# Tuning a minibinder against dihydrofolate reductase

The target is dihydrofolate reductase from an Ignavibacteriota bacterium.

Target sequence: MRKIIIYIAASVDGKIAKPNGNIDWLNEGLAVSKTDYGYKKFYKSIDTTLIGNNTYKKILKFGIDFPYKGKENFVITSNKKIKQDTNVTFISNNIIKSVKKIKEKDGKNIWLVGGGKLNSYLMKNKLVDEIKLFTMPIVLGTGIPMFNEIPINCKLELQSSKKYATGVVELNFRCKYEK

Starting binder sequence: GEFDFDEMDKFINKAFSDMGAPSGIGAVHEINKIKKVLRKDKKFKKEFEKLKTTKEFKKAMKDENGQEEALKLLKKLWKLKGALKKLNKELAKQ

Computed backbone of the complex, before any changes:
């Protein structure tokens, strides 16, 4: 069965951006390194993306080509009247059932692109299998959280870790859901 | 002197700051591809040197919430100089 994987960077205090969406702190933390923090290898390991509607709308604003061409891209939305886009398939009904069917297909892994609302929704429904977290050596104090503030108590098992010369720590977790 | 890549990078980071919130490392990786393309584009660099002296640029960069204005300015530079085609070609490589 394919894995749904969150691949994400956050501050020590769990923020993925400043309140206004600014990621200058990510760039500063990453900019002095030759490494891509395993992104190319990760991107080759997936054939499918799950994208929240707000994230999809932000991608469209930039006026560049859709960045995940060549993958099977699913946008999770509650709105059925979205303009068609040949780069994506919209899922607006039976979201959990549809995501389960995607997981049951043969193929490579699935990247849960985000945002925090979709991350939390899928984790609450026990559909997130792994988290590849890059902890940046910064405290933001305030900002956009990696997960929306809803009650989720998902224990994690550390599979591996790696310290980068930049002070970034990669943490690879498997999600442990209670039965 | 030398071209100030730090100032150009700050401009590009600000223009794409909304991209980072939901996708983290992936967003930074795509922004870095954009920087690599634009750093090599002599026409873009010349137009950026002109842009950074304008009131519009200075205002957008001083404003904590100026990311939309910065994106508009960046789009004007890359559309007028053909850099967008090079960007899209590089972004398609993965």
């Amino acid at each position: 069965m394919r894995k749904i994987i969150i691949y994400i960077a956050a501050s020590v205090d769990g923020k993925i951006a400043k309140p206004n969406g600014n990621i200058d702190w990510l760039n500063e933390g990453l900019a002095v390194s030759k490494t891509d923090y395993g992104y190319k290898k990760f991107y080759k390991s997936i054939d499918t993306t799950l994208i929240g509607n707000n994230t999809y709308k932000k991608i469209l604003k930039f006026g560049i080509d859709f960045p995940y061409k060549g993958k099977e891209n699913f946008v999770i939305t509650s709105n059925k009247k979205i303009k068609q886009d040949t780069n994506v398939t919209f899922i607006s009904n039976n979201i959990i059932k549809s995501v389960k069917k995607i997981k049951e297909k043969d193929g490579k892994n699935i990247w849960l692109v985000g945002g925090g609302k979709l991350n939390s929704y899928l984790m609450k429904n026990k559909l997130v299998d792994e988290i590849k977290l890059f902890t940046m050596p910064i405290v933001l104090g305030t900002g956009i959280p990696m997960f929306n503030e809803i009650p989720i108590n998902c224990k994690l098992e550390l599979q591996s870790s790696k310290k980068y010369a930049t002070g970034v720590v990669e943490l690879n977790f498997r999600c442990k859901y209670e039965k | 002197g030398e071209f100030d890549f730090d100032e150009m990078d700050k401009f590009i980071n600000k223009a794409f700051s909304d991209m980072g919130a939901p996708s983290g490392i992936g967003a930074v990786h795509e922004i870095n591809k954009i920087k690599k393309v634009l750093r090599k584009d002599k026409k873009f660099k010349k137009e950026f040197e002109k842009l950074k002296t304008t009131k519009e640029f200075k205002k957008a960069m001083k404003d904590e919430n100026g990311q939309e204005e910065a994106l508009k300015l960046l789009k004007k530079l890359w559309k007028l100089k053909g850099a967008l085609k090079k960007l899209n070609k590089e972004l398609a490589k993965q």

Every structure and binding effect described here is a computed prediction, not an experimental measurement.

## Round 1: P22→M, V28→F, E68→D and A83→L

What do three larger hydrophobic side chains and a shorter acid do for the binder? Together they bring a predicted gain, and all four carry forward.

In helix 1, P22 meets only the target's T55, whereas flexible methionine also reaches I59 and Y68. In helix 2, F28 trades target L26 for N27 and A31 while keeping L30. D68, in helix 5, forms a new salt bridge with target K61, and position 83 stays off the interface. Wider packing and charge pairing plausibly both contribute, but their shares are unknown.

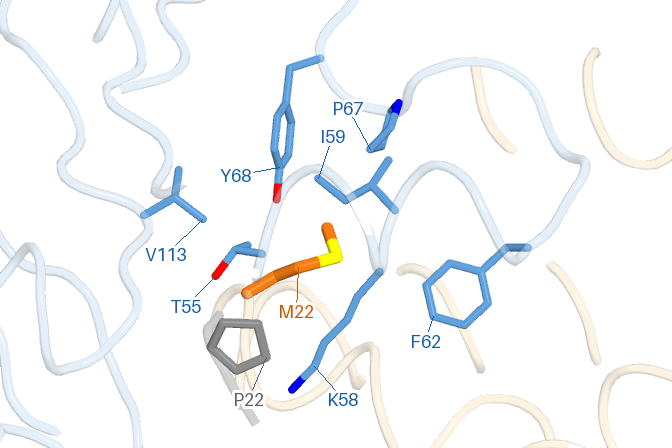
P22→M near target T55, I59 and Y68, with the old side chain gray, the new one orange and target residues blue. In every panel, a dashed line is a polar contact in that particular model; some don't hold up in repeat predictions, and the text doesn't count them.

## Round 2: K35→L, N65→Q, W78→S and Q94→M

How does the binder respond to these mutations, spread from helix 2 to its tail? It underperforms in silico, and the set is dropped.

W78, in helix 5, lies against the target's G63 and I64 and hydrogen-bonds to the F62 backbone; little serine does neither. Leucine cannot keep K35's hydrogen bond to target N27. Position 65 still only grazes target N20, and position 94 shifts from target Y43 to Y39. Losing the tryptophan's broad surface is a likely cause, though not an isolated one.

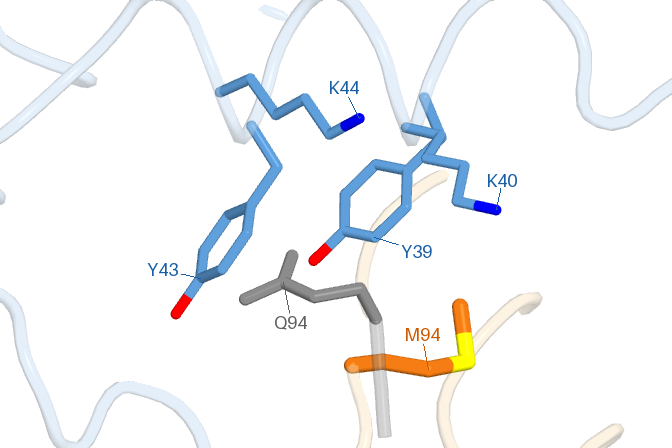
Q94→M beside target Y39, K40, Y43 and K44.

## Round 3: A27→P, E30→Q, Q67→S and L84→M

What follows from a proline in helix 2 and three other swaps? The variant is predicted to bind more weakly and is set aside.

Q67, in helix 5, hydrogen-bonds to the target's N20 backbone, which the shorter serine does not reach. Positions 27, 30 and 84 have only glancing contacts beforehand and gain nothing firm. Proline lacks a backbone hydrogen-bond donor and may disturb helix 2, where nearby I25 loses target A9. New polar contacts elsewhere apparently do not compensate.

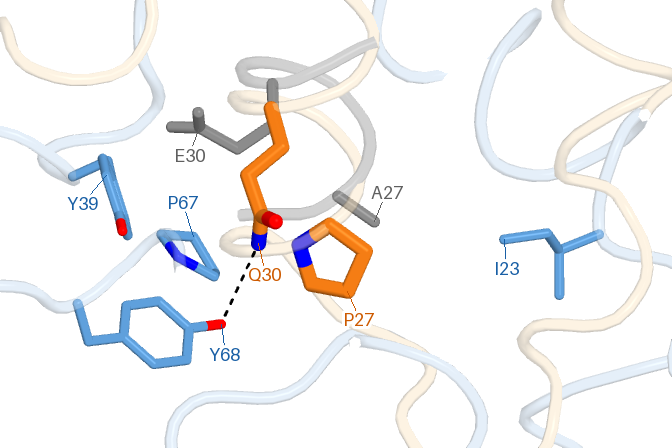
E30→Q and A27→P with target I23, Y39, P67 and Y68.

## Round 4: M19→Y

Does an aromatic ring at this helix 1 position matter? The prediction hardly moves, so methionine stays.

Both side chains rest against the target's F62, and tyrosine also reaches P67. Either seems to cover the phenylalanine adequately, and the extra contact brings no evident benefit.

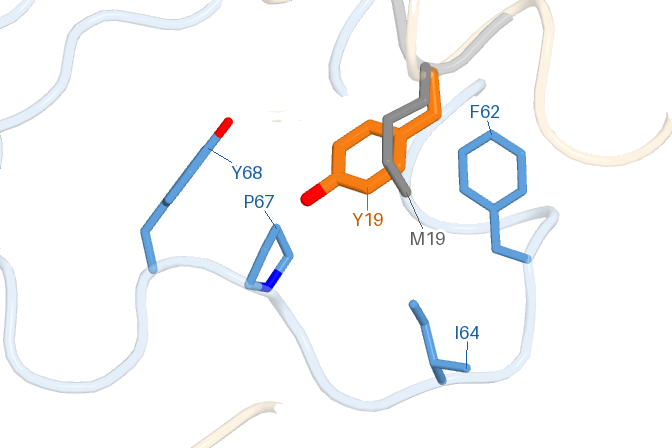
M19→Y near target F62, I64, P67 and Y68.

## Round 5: F16→L, M22→L and N65→K

What happens with two leucines in helix 1 and a lysine in a loop? The variant comes out about level in silico and is not adopted.

L16 keeps phenylalanine's contact with target F62. L22 holds target T55 and I59 but gives up Y68, while K65 loses a faint touch on target N20. Hydrophobic character may matter more than exact shape at 16 and 22.

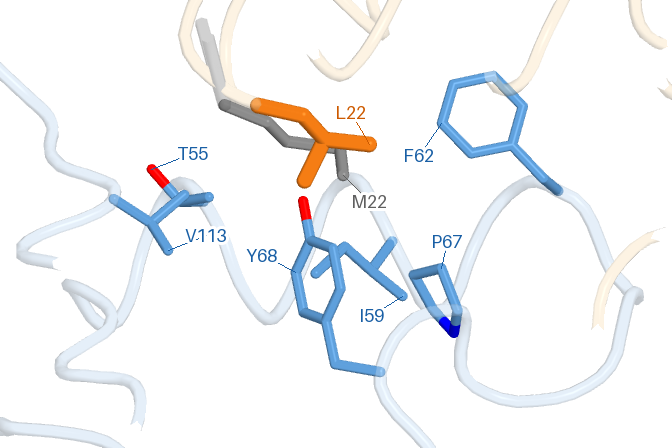
M22→L among target T55, I59, F62, P67, Y68 and V113.

## Round 6: S17→M, G26→A and F28→I

How do two larger side chains and a ring exchanged for a branched chain fare? The combination is expected to help and becomes the best design so far.

M17, in helix 1, adds target G21 to serine's contact with N22. In helix 2, G26 only brushes target Y39, but alanine's methyl sits against both Y39 and W111; alanine also favors a helix. I28 keeps target N27 and L30 and exchanges A31 for the larger hydrophobic I23 and L26. A closer fit for helix 2 is a reasonable explanation, without singling out one mutation.

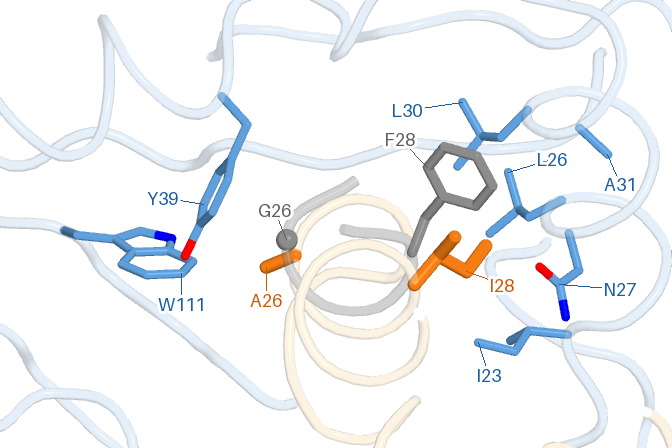
F28→I and G26→A with target I23, L26, N27, L30, Y39 and W111.

## Round 7: A26→V

What does more bulk do at binder position 26? It makes no real predicted difference, and alanine remains.

Valine keeps target Y39 and W111 and adds Y7, on a strand. There appears to be room for it, but little reward for filling that room.

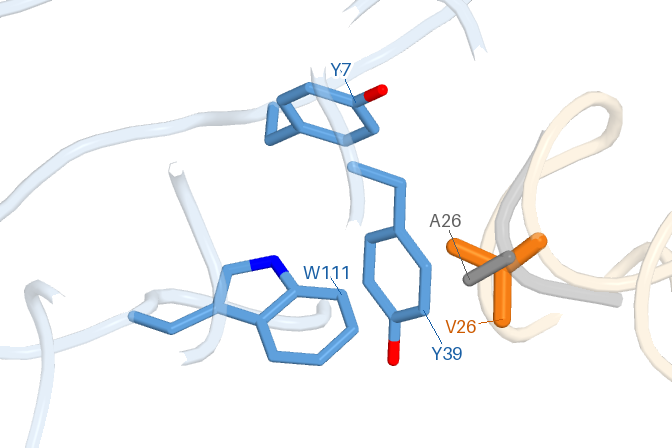
A26→V beside target Y7, Y39 and W111.

## Round 8: A26→S

And a hydroxyl at the same spot? The computed result is again essentially unchanged, so alanine is kept.

Serine retains both aromatic neighbors and hydrogen-bonds to target Y39. That bond may merely repay the cost of taking a hydroxyl out of water. Alanine, valine and serine all seem acceptable here.

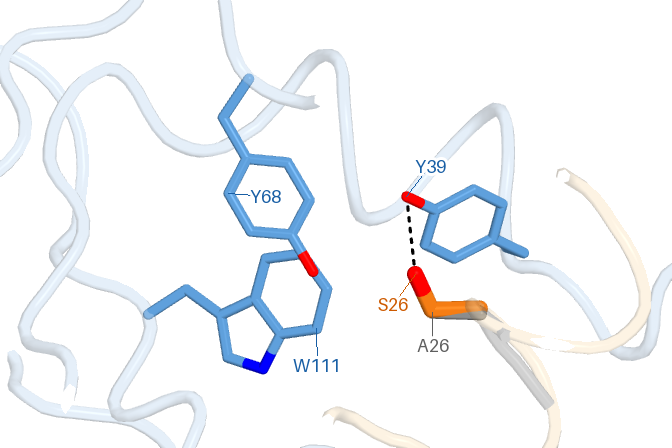
A26→S beside target Y39, Y68 and W111.

## Round 9: N32→E

Does a negative charge on this part of helix 2 change anything? The variant performs much the same in silico and is not retained.

N32 only skims target N27, and glutamate finds no lasting partner, as might be expected at the interface's edge. A new hydrogen bond from binder N65 to target N20 brings no net gain.

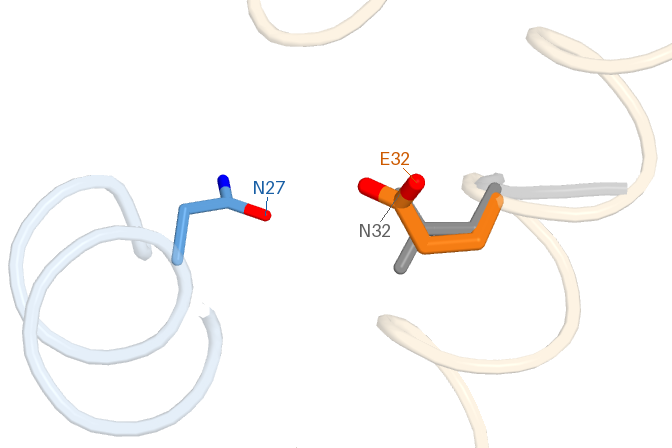
N32→E near target N27.

## Round 10: I28→F, N65→H and L84→Y

What comes of placing rings at these three binder positions? The result is a predicted loss, and none is kept.

F28 gives up target I23 and L26 for A31, reversing the shift in round 6. In helix 6, L84's hydrophobic contact with target I64 gives way to a tyrosine hydrogen bond with D65. H65 makes no stable contact. Binder A26 also loses target Y39, and E64 its bond to target N20. Phenylalanine belongs to the successful set in round 1, but there it replaces valine; it may fit less well than isoleucine, though neither comparison isolates it.

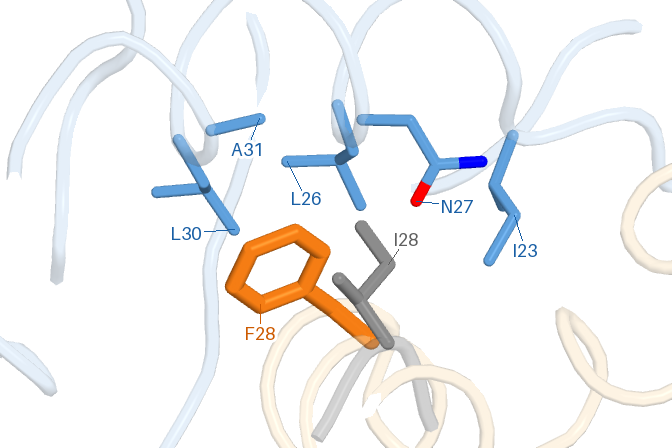
I28→F with target I23, L26, N27, L30 and A31.

## Round 11: K35→R

How does one positive side chain compare with another in helix 2? The swap is neutral in the model, and lysine stays.

In the best design so far, K35 makes only fleeting contact with target N27, and arginine does likewise. The charge is preserved and no new partner appears.

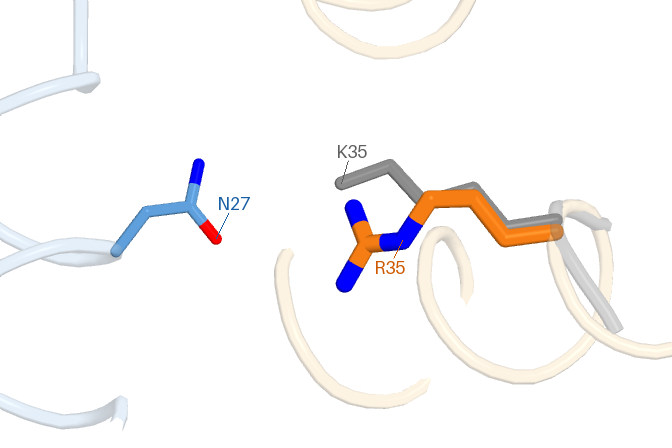
K35→R near target N27.

## Round 12: M19→Y, I25→L, A26→S and N88→A

What if two familiar mutations join changes at binder positions 25 and 88? This set is expected to hurt badly and is discarded.

I25, in helix 2, nestles among target Y7, A9, Y37 and F134. Leucine branches differently and trades Y37 for L30. In helix 6, N88 hydrogen-bonds to both the side chain and backbone of target D65, which alanine's methyl cannot do. Y19 adds target I59, while S26 loses target Y39. Binder S23, E64 and W78 also lose their bonds to the target backbone.

Since M19→Y and A26→S are each neutral alone, suspicion falls on I25→L and N88→A, although the mutations could also interact.

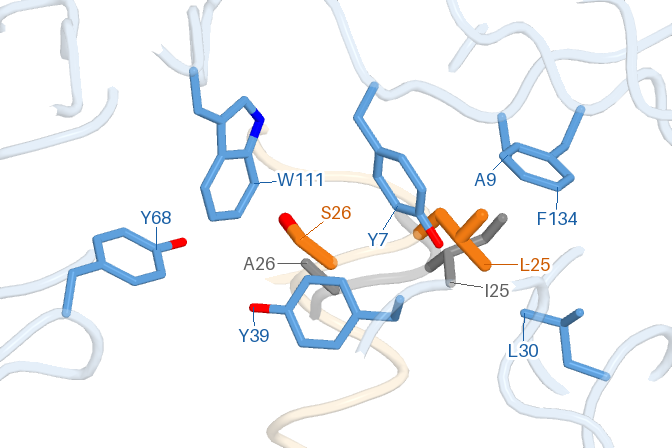
I25→L and A26→S among target Y7, A9, L30, Y39, W111 and F134.

## Round 13: H29→I

What does a branched hydrocarbon do in place of this helix 2 histidine? The binder is predicted to bind more tightly, and the mutation carries forward.

H29 contacts only the target's Y39. Isoleucine keeps that contact and extends to V32 and D36 in a target loop. As the only mutation, it earns the credit, probably because its nonpolar surface suits the valine and the tyrosine ring better than polar histidine does.

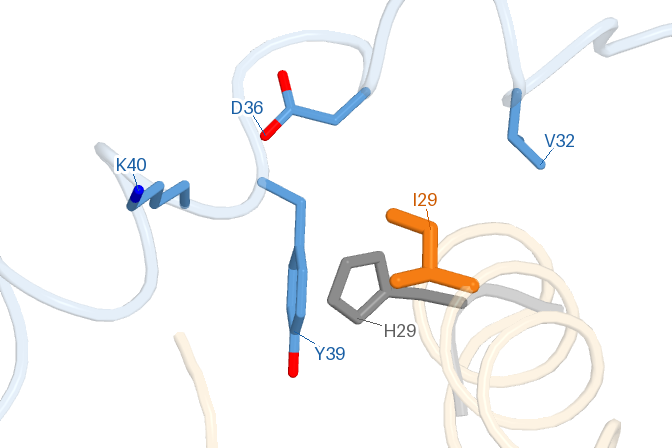
H29→I with target V32, D36, Y39 and K40.

## Round 14: M17→S, A21→G, I28→V and E30→R

Where do three smaller side chains and a charge reversal leave the binder? About where it was in silico, so the best design so far stands.

S17 loses target N22, G21 loses alanine's contact with target K58, and V28 loses target I23 while keeping L26, N27, L30 and V32. Where E30 has little contact, R30 hydrogen-bonds to the target's D65 backbone and lies against P67. Gains and losses may cancel, or each may be small.

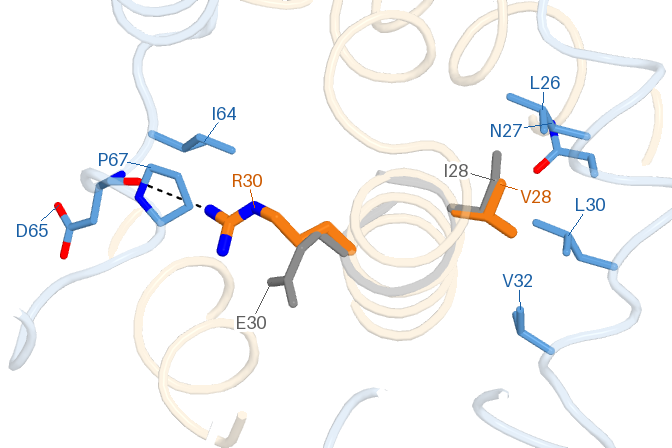
I28→V and E30→R with target L26, N27, L30, V32, D65 and P67.

## Round 15: I29→A

What happens when binder position 29 shrinks to a methyl group? Alanine underperforms in silico, and isoleucine stays.

A29 still touches target Y39 but no longer reaches V32 or D36. Binder I25 also loses target L30, and I28 loses target V32. With round 13, this suggests that the position needs reach as well as nonpolar character.

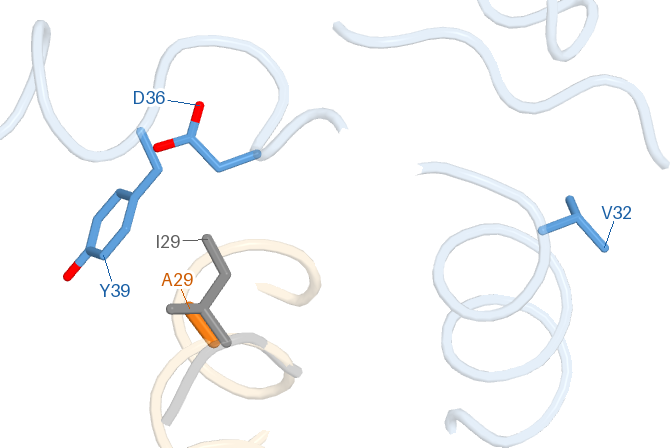
I29→A beside target V32, D36 and Y39.

## Round 16: E64→D

Does the length of this acid in a binder loop matter? Predicted binding holds steady, and glutamate is retained.

Both versions make a backbone hydrogen bond to target N20. A bond made through the main chain would be expected to tolerate a shorter side chain.

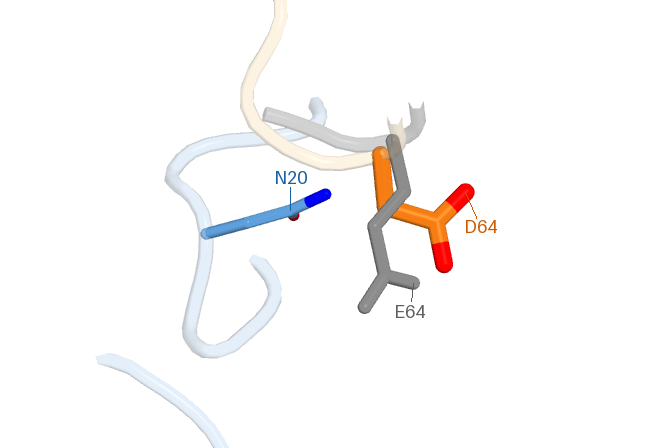
E64→D near target N20.

## Round 17: M17→Q

How does a polar side chain of similar length compare in helix 1? It is a computed tie, so methionine stays.

Glutamine keeps methionine's contacts with target G21 and N22 and adds a hydrogen bond to the N20 backbone. This polar loop seems to accept either chemistry.

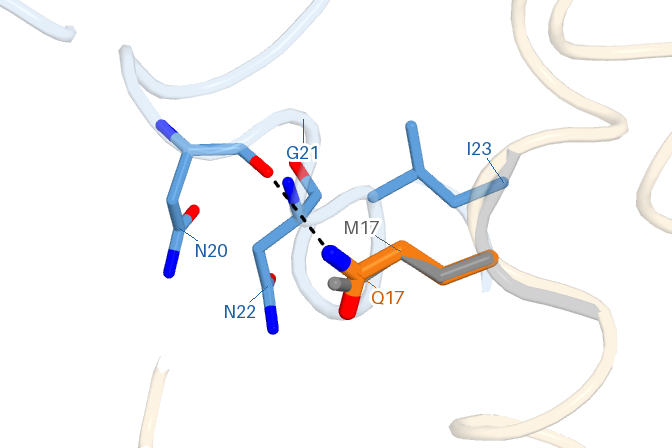
M17→Q with target N20, G21, N22 and I23.

## The final design

The best design overall comes from round 13 and is predicted to bind far more tightly than the start, with a confidently modelled interface. It carries S17→M, P22→M, G26→A, V28→I, H29→I, E68→D and A83→L.

Final binder sequence: GEFDFDEMDKFINKAFMDMGAMSGIAAIIEINKIKKVLRKDKKFKKEFEKLKTTKEFKKAMKDENGQDEALKLLKKLWKLKGLLKKLNKELAKQ

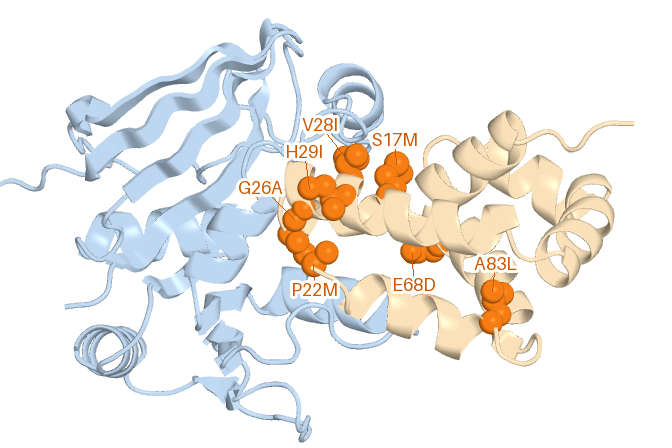
The final complex, with the target pale blue, the binder pale orange and side chains that differ from the start as orange spheres.

## What this target wants from a binder

The predictions favor a hydrophobic face on binder helix 2. The clearest evidence is for isoleucine at 29, spanning target V32, D36 and Y39. Grouped mutations also support isoleucine at 25, against target Y7, A9 and F134, and a branched aliphatic residue at 28, against target L26 and L30. Position 26 accepts alanine, serine or valine beside target Y39 and W111.

In helix 1, the favored designs cover target F62 with hydrophobic or aromatic residues at 16 and 19, and target I59 with methionine or leucine at 22. In helices 5 and 6, they keep W78 and L84 against target I64 and pair Q67, D68 and N88 with target N20, K61 and D65, respectively, though none of these is tested alone.

The predictions argue against shrinking position 29 and, less certainly, against proline at 27, leucine at 25, phenylalanine in place of I28, and trimming Q67, W78 or N88. The single swaps at 17, 19, 26, 32, 35 and 64 change little, even when they add a hydrogen bond.